# Fitting a nanobody to a lectin-like receptor

The surface this nanobody covers is built mostly from strands and their connecting loops. It offers a patch of aromatic and methionine side chains, a serine-rich stretch with accessible backbone, and a pair of aspartates. It belongs to killer cell lectin-like receptor subfamily F member 1 from Rhinatrema bivittatum.

Target sequence: MNWLQHKGKCYYFSNNTKRSWSGSREDCAERDSQLLVIQDQEEKDFINSQTQRGHHWIGLRIPSPASSWTWVDGSPLNRKLFSMSSSTAGDQCMAVYMHSFDPDSCSNVYNWICQKEAGNM

Starting nanobody: QVQLVESGGGLVRTGGSLRLSCAASGSTSGIGFMKWYRQAPGLQREWIATISRDGTTFYASSVEGRFTGSRENEETVYLYLNNLEPEDTAVYYCEVRLPRGDRYYWGQGTQVTVSS

Every structure here is predicted, and every outcome comes from comparing computed interfaces, with nothing measured in the lab. Residues are numbered sequentially along each chain, without an antibody numbering scheme.

Each step mutates the reference, meaning the best nanobody so far. The mutations fall in its three binding loops, CDR1, CDR2 and CDR3.

## Step 1: F33V and D54L

Problem: How do F33V and D54L affect recognition of the target?

Solution: Predicted recognition suffers badly. In the reference, F33 in CDR1 rests against target H55, D102 and D104, while D54 in CDR2 touches target A89 and hydrogen-bonds to Q92. The variant cannot be placed reliably. Valine has less reach than phenylalanine and leucine's side chain cannot hydrogen-bond, so either could be responsible.

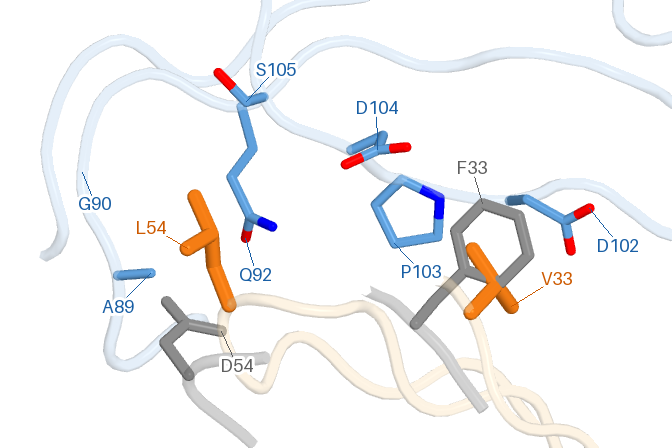
F33V and D54L near target Q92, D102 and D104, with old side chains gray, new ones orange and target residues blue. Dashes in these pictures mark polar contacts in a single prediction; a bond that most other predictions lack is treated as absent in the text.

## Step 2: T56P and Y59L

Problem: Is predicted binding gained or reduced with T56P and Y59L?

Solution: Reduced. In CDR2, T56 hydrogen-bonds to target S87, and Y59 only grazes target S83. The variant's position is uncertain. Proline removes a hydroxyl and constrains the backbone, which may suit this loop poorly, though the leucine could also contribute.

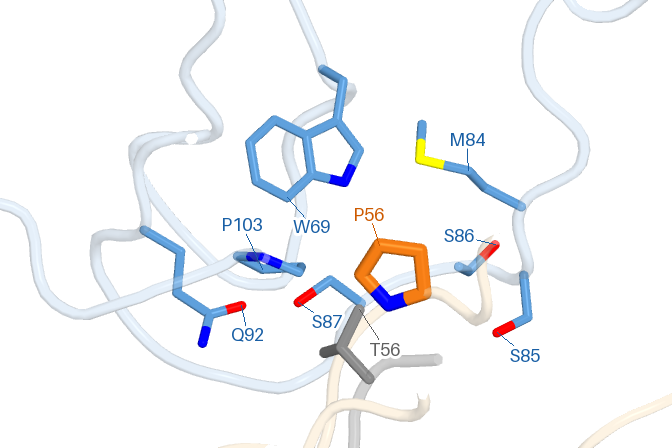
T56P beside target W69, S85 and S87.

## Step 3: T56Q and T57I

Problem: Up, down or flat: modelled binding after T56Q and T57I?

Solution: Up. Q56 exchanges threonine's contact with target S87 for a hydrogen bond and packing with W69. I57 keeps the backbone hydrogen bonds to target S85 and adds packing there, while binder Y59 settles against target S83. The larger side chains may seat CDR2 more snugly, although their contributions cannot be separated. Both mutations enter the reference.

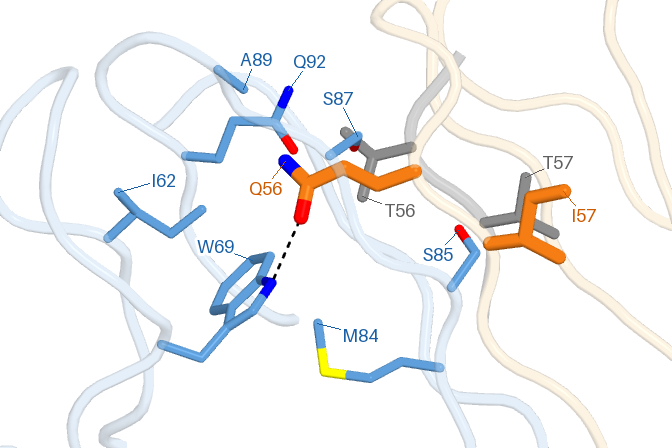
T56Q and T57I with target W69, M84, S85 and S87.

## Step 4: T50F and D102Y

Problem: What is the expected affinity change with T50F and D102Y?

Solution: A large decrease. T50 in CDR2 hydrogen-bonds to target D102, and the binder's own D102, in CDR3, forms a salt bridge with target K18. No dependable complex emerges for the variant. Bulky rings replace two small polar groups, plausibly costing both interactions and crowding the interface.

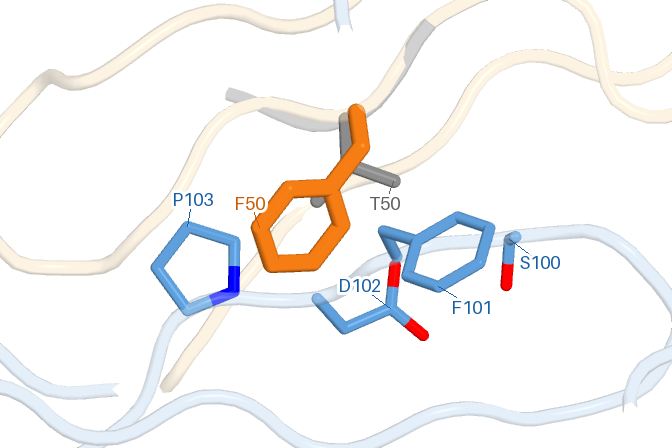
T50F laid onto the reference pose, near target F101, D102 and P103.

## Step 5: S52R and D54R

Problem: What do S52R and D54R do to target recognition?

Solution: It suffers greatly in the prediction. These CDR2 positions hold short residues, with S52 against target P103 and D54 hydrogen-bonded to target Q92. Two long, positive arginines may be hard to accommodate so close together, but the variant's placement is too uncertain to show this.

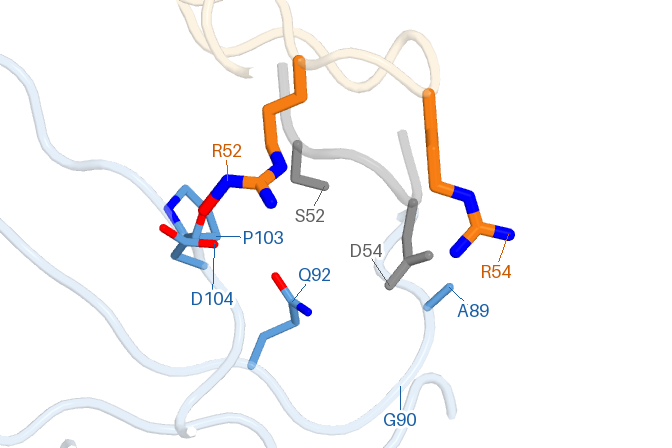
S52R and D54R near target Q92, P103 and D104.

## Step 6: Y59F and R97L

Problem: Do Y59F and R97L strengthen or reduce computed binding?

Solution: They reduce it sharply. F59 only brushes target S83, losing tyrosine's packing and backbone hydrogen bond. In CDR3, L97 lies against target H55 and Y110 but lacks arginine's hydrogen bond to Y110. Binder D54 also loses its bond to target Q92.

These losses apparently outweigh removing a positive charge near target K18 and gaining a bond from binder Y37 to the backbone of target M98.

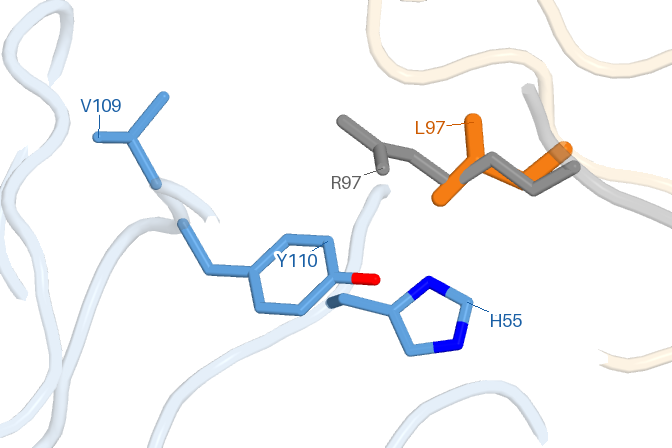
R97L with target H55, V109 and Y110.

## Step 7: Q56V and Y104R

Problem: Does predicted binding go up, go down or stay flat after Q56V and Y104R?

Solution: Far down. Q56 hydrogen-bonds to target W69, while Y104 in CDR3 bonds to target H55 and leans on both H55 and Y97. The variant finds no convincing position. Arginine may be a poor substitute for a ring among these aromatic neighbours, though the valine's share is unknown.

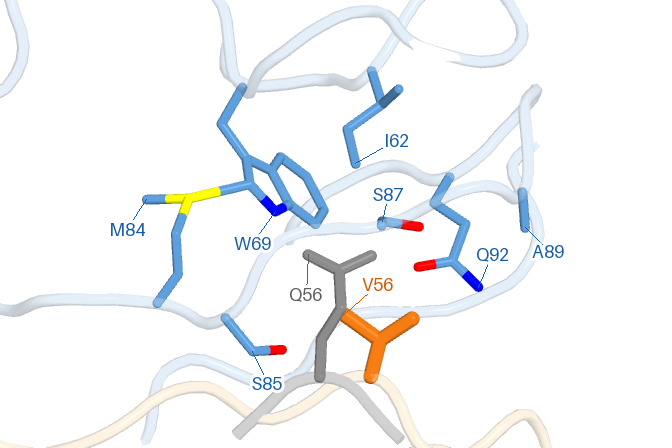
Q56V near target W69, M84 and S85.

## Step 8: Q56S and R97K

Problem: How is affinity expected to change with Q56S and R97K?

Solution: It falls steeply. S56 only skims target W69 and nearby loop residues, giving up glutamine's hydrogen bond. K97 contacts target H55 and Y110 without arginine's bond to Y110. Both mutations preserve polarity or charge, so side-chain reach and geometry may matter at one or both sites.

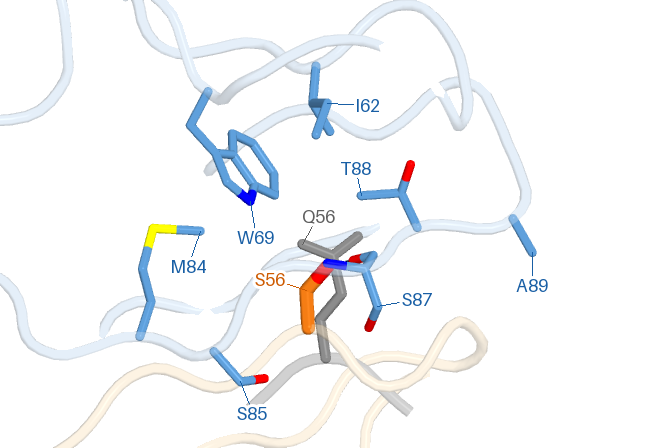
Q56S with target W69, S85, S87 and T88.

## Step 9: G32R and F58V

Problem: How well does the binder recognise the target with G32R and F58V?

Solution: Predicted recognition improves greatly. G32 in CDR1 has no steady contact, whereas R32 reaches target D104 and forms a salt bridge. In CDR2, V58 keeps phenylalanine's contacts with target M84 and P103, leaves W69 and M94, and picks up F82.

Elsewhere, binder framework residue Y37 gains hydrogen bonds to the backbone of target Y97 and M98, and binder K35 adds packing against target S100. Binder S52 and Y59 lose some packing, and R97 loses its bond to target Y110, suggesting that bond is dispensable. A new charge pair and a smaller hydrophobic residue may let the nanobody sit better, but neither can take sole credit. Both enter the reference.

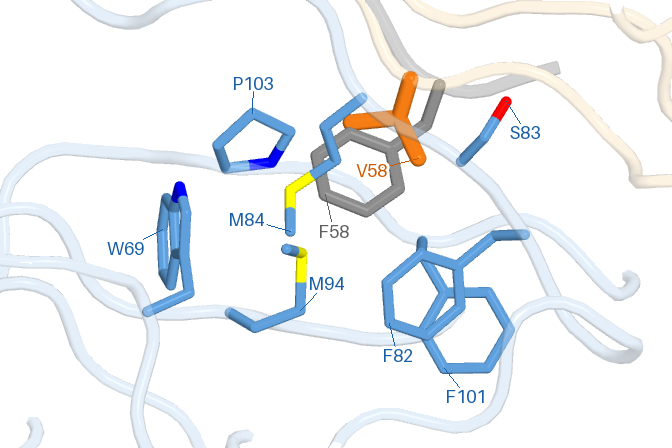
F58V among target W69, F82, M84, M94 and P103.

## Step 10: R32V and Q56T

Problem: Is modelled binding gained or reduced with R32V and Q56T?

Solution: Greatly reduced. R32 pairs with target D104, and Q56 in this reference hydrogen-bonds to target W69 and the S85 backbone. The variant has no trustworthy placement. Valine cannot form the salt bridge, a plausible cause, though position 56 is shortened at the same time.

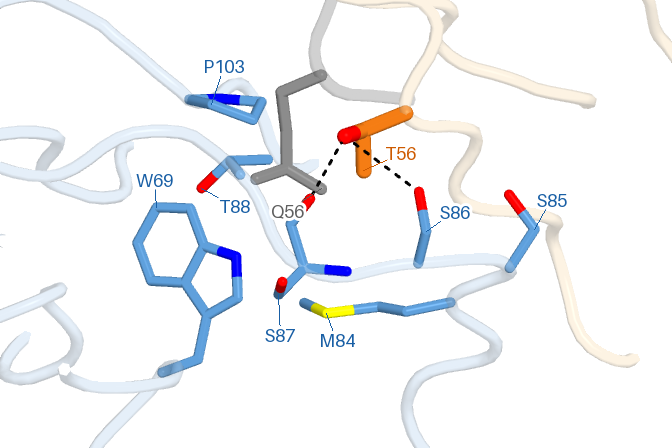
Q56T near target W69, S85, S87 and P103.

## Step 11: Q56S and I57T

Problem: Up, down or flat: computed binding after Q56S and I57T?

Solution: Down, by a lot. S56 makes only glancing contacts, losing the bonds to target W69 and S85. T57 has a hydrogen bond to target S85 but loses isoleucine's packing and backbone pairing. Threonine supports that pairing in the starting design, so the loss probably reflects how the whole loop sits in this combination.

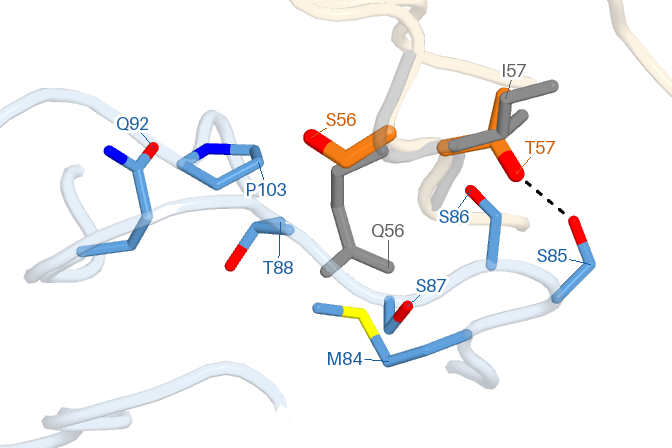
Q56S and I57T along target S85, S86, S87 and T88.

## Step 12: F33Y and Y104F

Problem: What affinity change is expected for F33Y with Y104F?

Solution: A large decrease. Y33 gains a hydrogen bond to target H55 but stops packing against H55 and D104. F104 loses tyrosine's bonds to the side chain and backbone of target H55 and scarcely reaches Y97. Binder Y37 also loses its bonds to the target backbone. One hydroxyl is added and another removed, which suggests that their placement around target H55 matters.

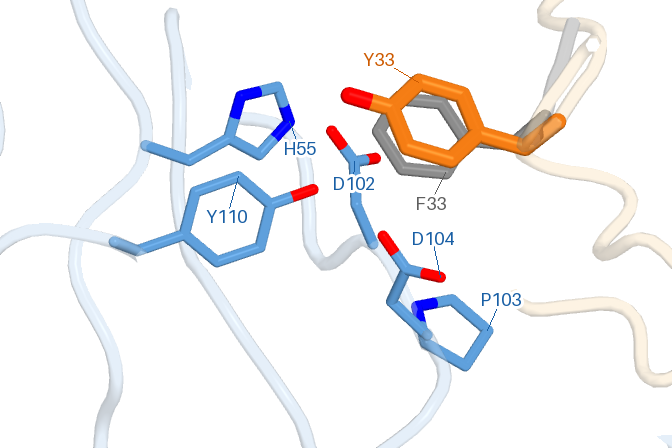
F33Y with target H55, D102 and D104.

## Step 13: R97H and D102W

Problem: What is the effect of R97H and D102W on recognition?

Solution: Modelled recognition suffers heavily. H97 keeps contact with target H55 but leaves Y110. W102 lies against target K18 and Y110, replacing aspartate's salt bridge to K18. Binder K35, Y37 and T50 each lose a contact too. The added aromatic surface seems insufficient to repay the lost polar interactions.

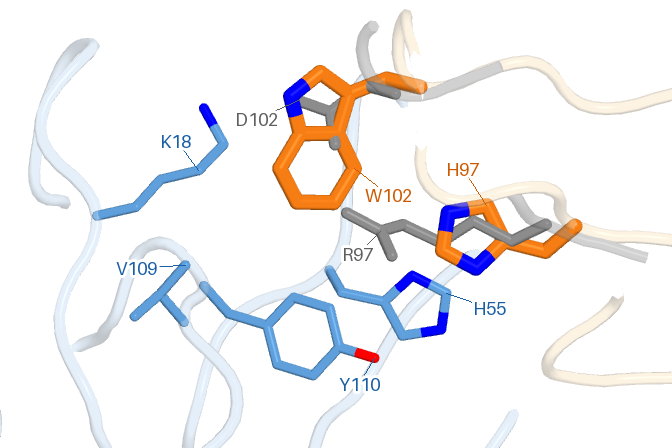
D102W and R97H near target K18, H55 and Y110.

## Step 14: T50F and S52T

Problem: Do T50F and S52T add to predicted binding or reduce it?

Solution: They reduce it severely. T50 hydrogen-bonds to target D102 and the F101 backbone, while S52 is only just in contact with target P103. As in step 4, a variant containing F50 cannot be positioned reliably. That suggests the ring fits this polar site poorly, although neither step tests it alone.

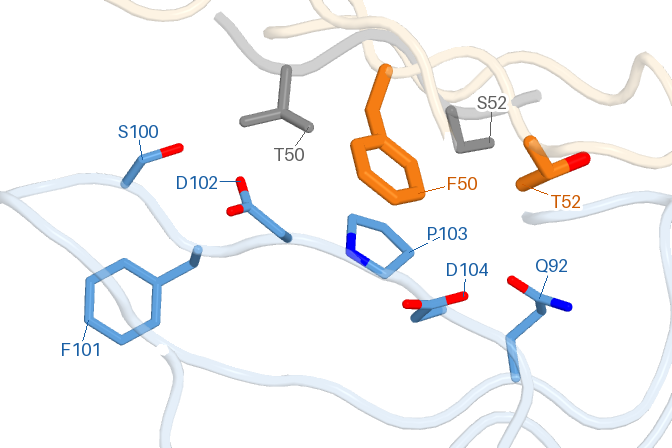
T50F and S52T beside target F101, D102 and P103.

## Step 15: T50N and S52H

Problem: Is modelled binding up, down or flat after T50N and S52H?

Solution: Sharply down. N50 preserves threonine's bonds to target F101 and D102, and H52 adds one to the backbone of target P103. Meanwhile, binder K35 loses packing with target D102, and binder Q56 loses its bond to target W69. These modest changes do not explain so large a drop.

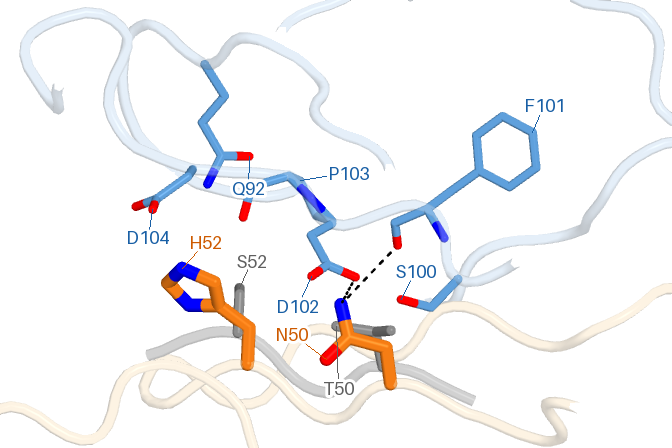
T50N and S52H with target F101, D102 and P103.

## Step 16: K35F and Y104G

Problem: What is the expected effect of K35F and Y104G on affinity?

Solution: A steep decrease. K35 in CDR1 forms a salt bridge with target D102 and a hydrogen bond with S100, while Y104 engages target H55 and Y97. No reliable arrangement is found for the variant. Phenylalanine removes the charge and glycine removes an entire side chain, so two anchors are probably lost together.

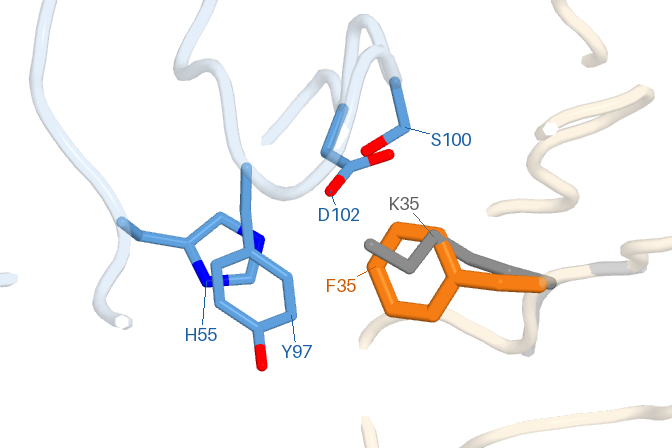
K35F laid onto the reference pose, near target Y97, S100 and D102.

## Step 17: R32H and Y104R

Problem: How does recognition respond to R32H and Y104R?

Solution: It is predicted to suffer badly. R32 pairs with target D104 and Y104 bonds to target H55, but the variant is too uncertainly placed to assign new contacts. Histidine is shorter than arginine and mostly neutral, while arginine lacks tyrosine's ring, so both may be poor replacements.

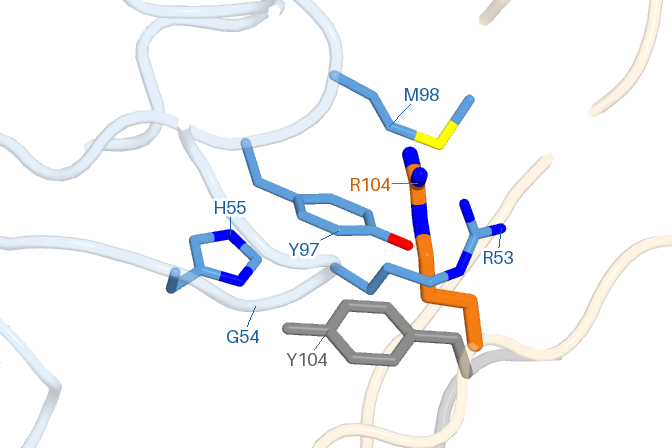
Y104R laid onto the reference pose, near target H55, Y97 and M98.

## Step 18: F33Y and D102K

Problem: Is computed binding gained or reduced with F33Y and D102K?

Solution: Much reduced. F33 covers target H55, D102 and D104, and binder D102 pairs with target K18. The variant yields no credible complex. Lysine could turn that attraction into repulsion, and Y33, also present in step 12, may add a cost of its own.

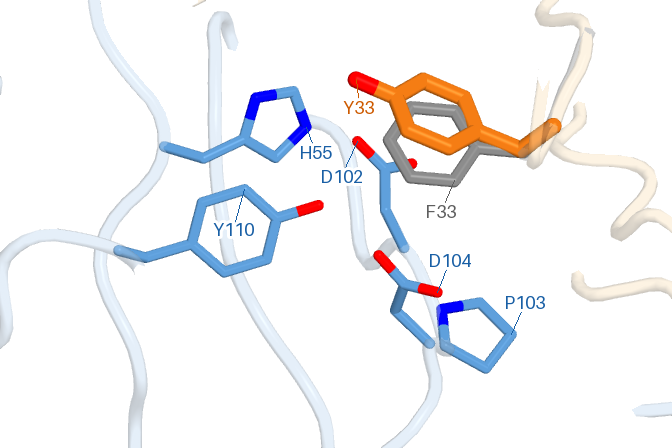
F33Y laid onto the reference pose, beside target H55, D102 and D104.

## Step 19: Q56A and I57N

Problem: Up, down or flat: predicted binding after Q56A and I57N?

Solution: Essentially flat, so the reference stays. A56 gives up the hydrogen bonds to target W69 and S85 and keeps only faint contacts. N57 loses isoleucine's packing but retains the backbone bonds to target S85. Glutamine's contacts therefore appear dispensable in this combination, and the contrast with step 11 suggests that backbone pairing matters more.

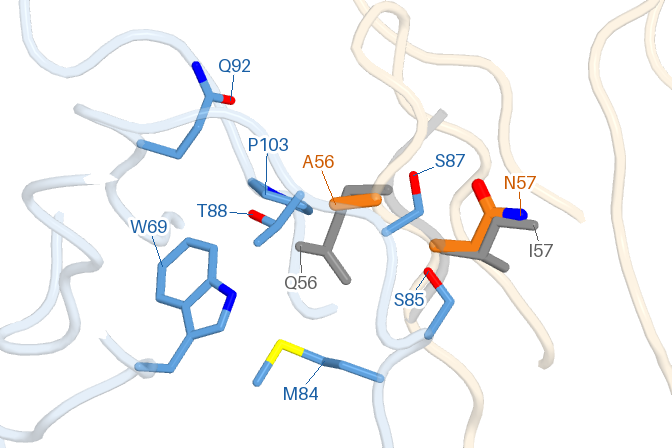
Q56A and I57N near target W69, S85, S87 and P103.

## What this target wants from a binder

The best design comes from step 9 and carries G32R, T56Q, T57I and F58V. Its interface is confidently modelled, and its predicted binding is far better than that of the starting nanobody.

Final sequence: QVQLVESGGGLVRTGGSLRLSCAASGSTSGIRFMKWYRQAPGLQREWIATISRDGQIVYASSVEGRFTGSRENEETVYLYLNNLEPEDTAVYYCEVRLPRGDRYYWGQGTQVTVSS

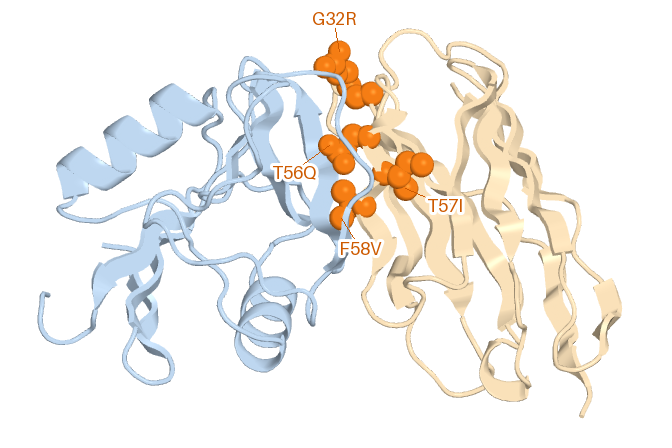
The whole final complex, with the target pale blue, the binder pale orange and side chains that differ from the start as orange spheres.

Because mutations come in pairs, preferences at single positions are inferences. The predictions favor complementary charges: binder R32 and K35 facing target D104 and D102, and binder D102 facing target K18. Around target H55, they favor phenylalanine at binder position 33, arginine at 97 and tyrosine at 104.

In CDR2, they favor a small polar threonine at 50, short residues at 52 and 54, and, alongside R32, a compact valine at 58 against target F82, M84 and P103. Binder residues 57 and 59 pair their backbones with target S85 and S83. Positions 56 and 57 allow some freedom, with glutamine and isoleucine faring about as well as alanine and asparagine. The binder's framework adds contacts through Y37 and W47, which no step mutates.

The predictions argue against a bulky ring at binder position 50, replacing the tyrosine at 104, removing any of those three salt bridges, or loosening the backbone pairing along CDR2.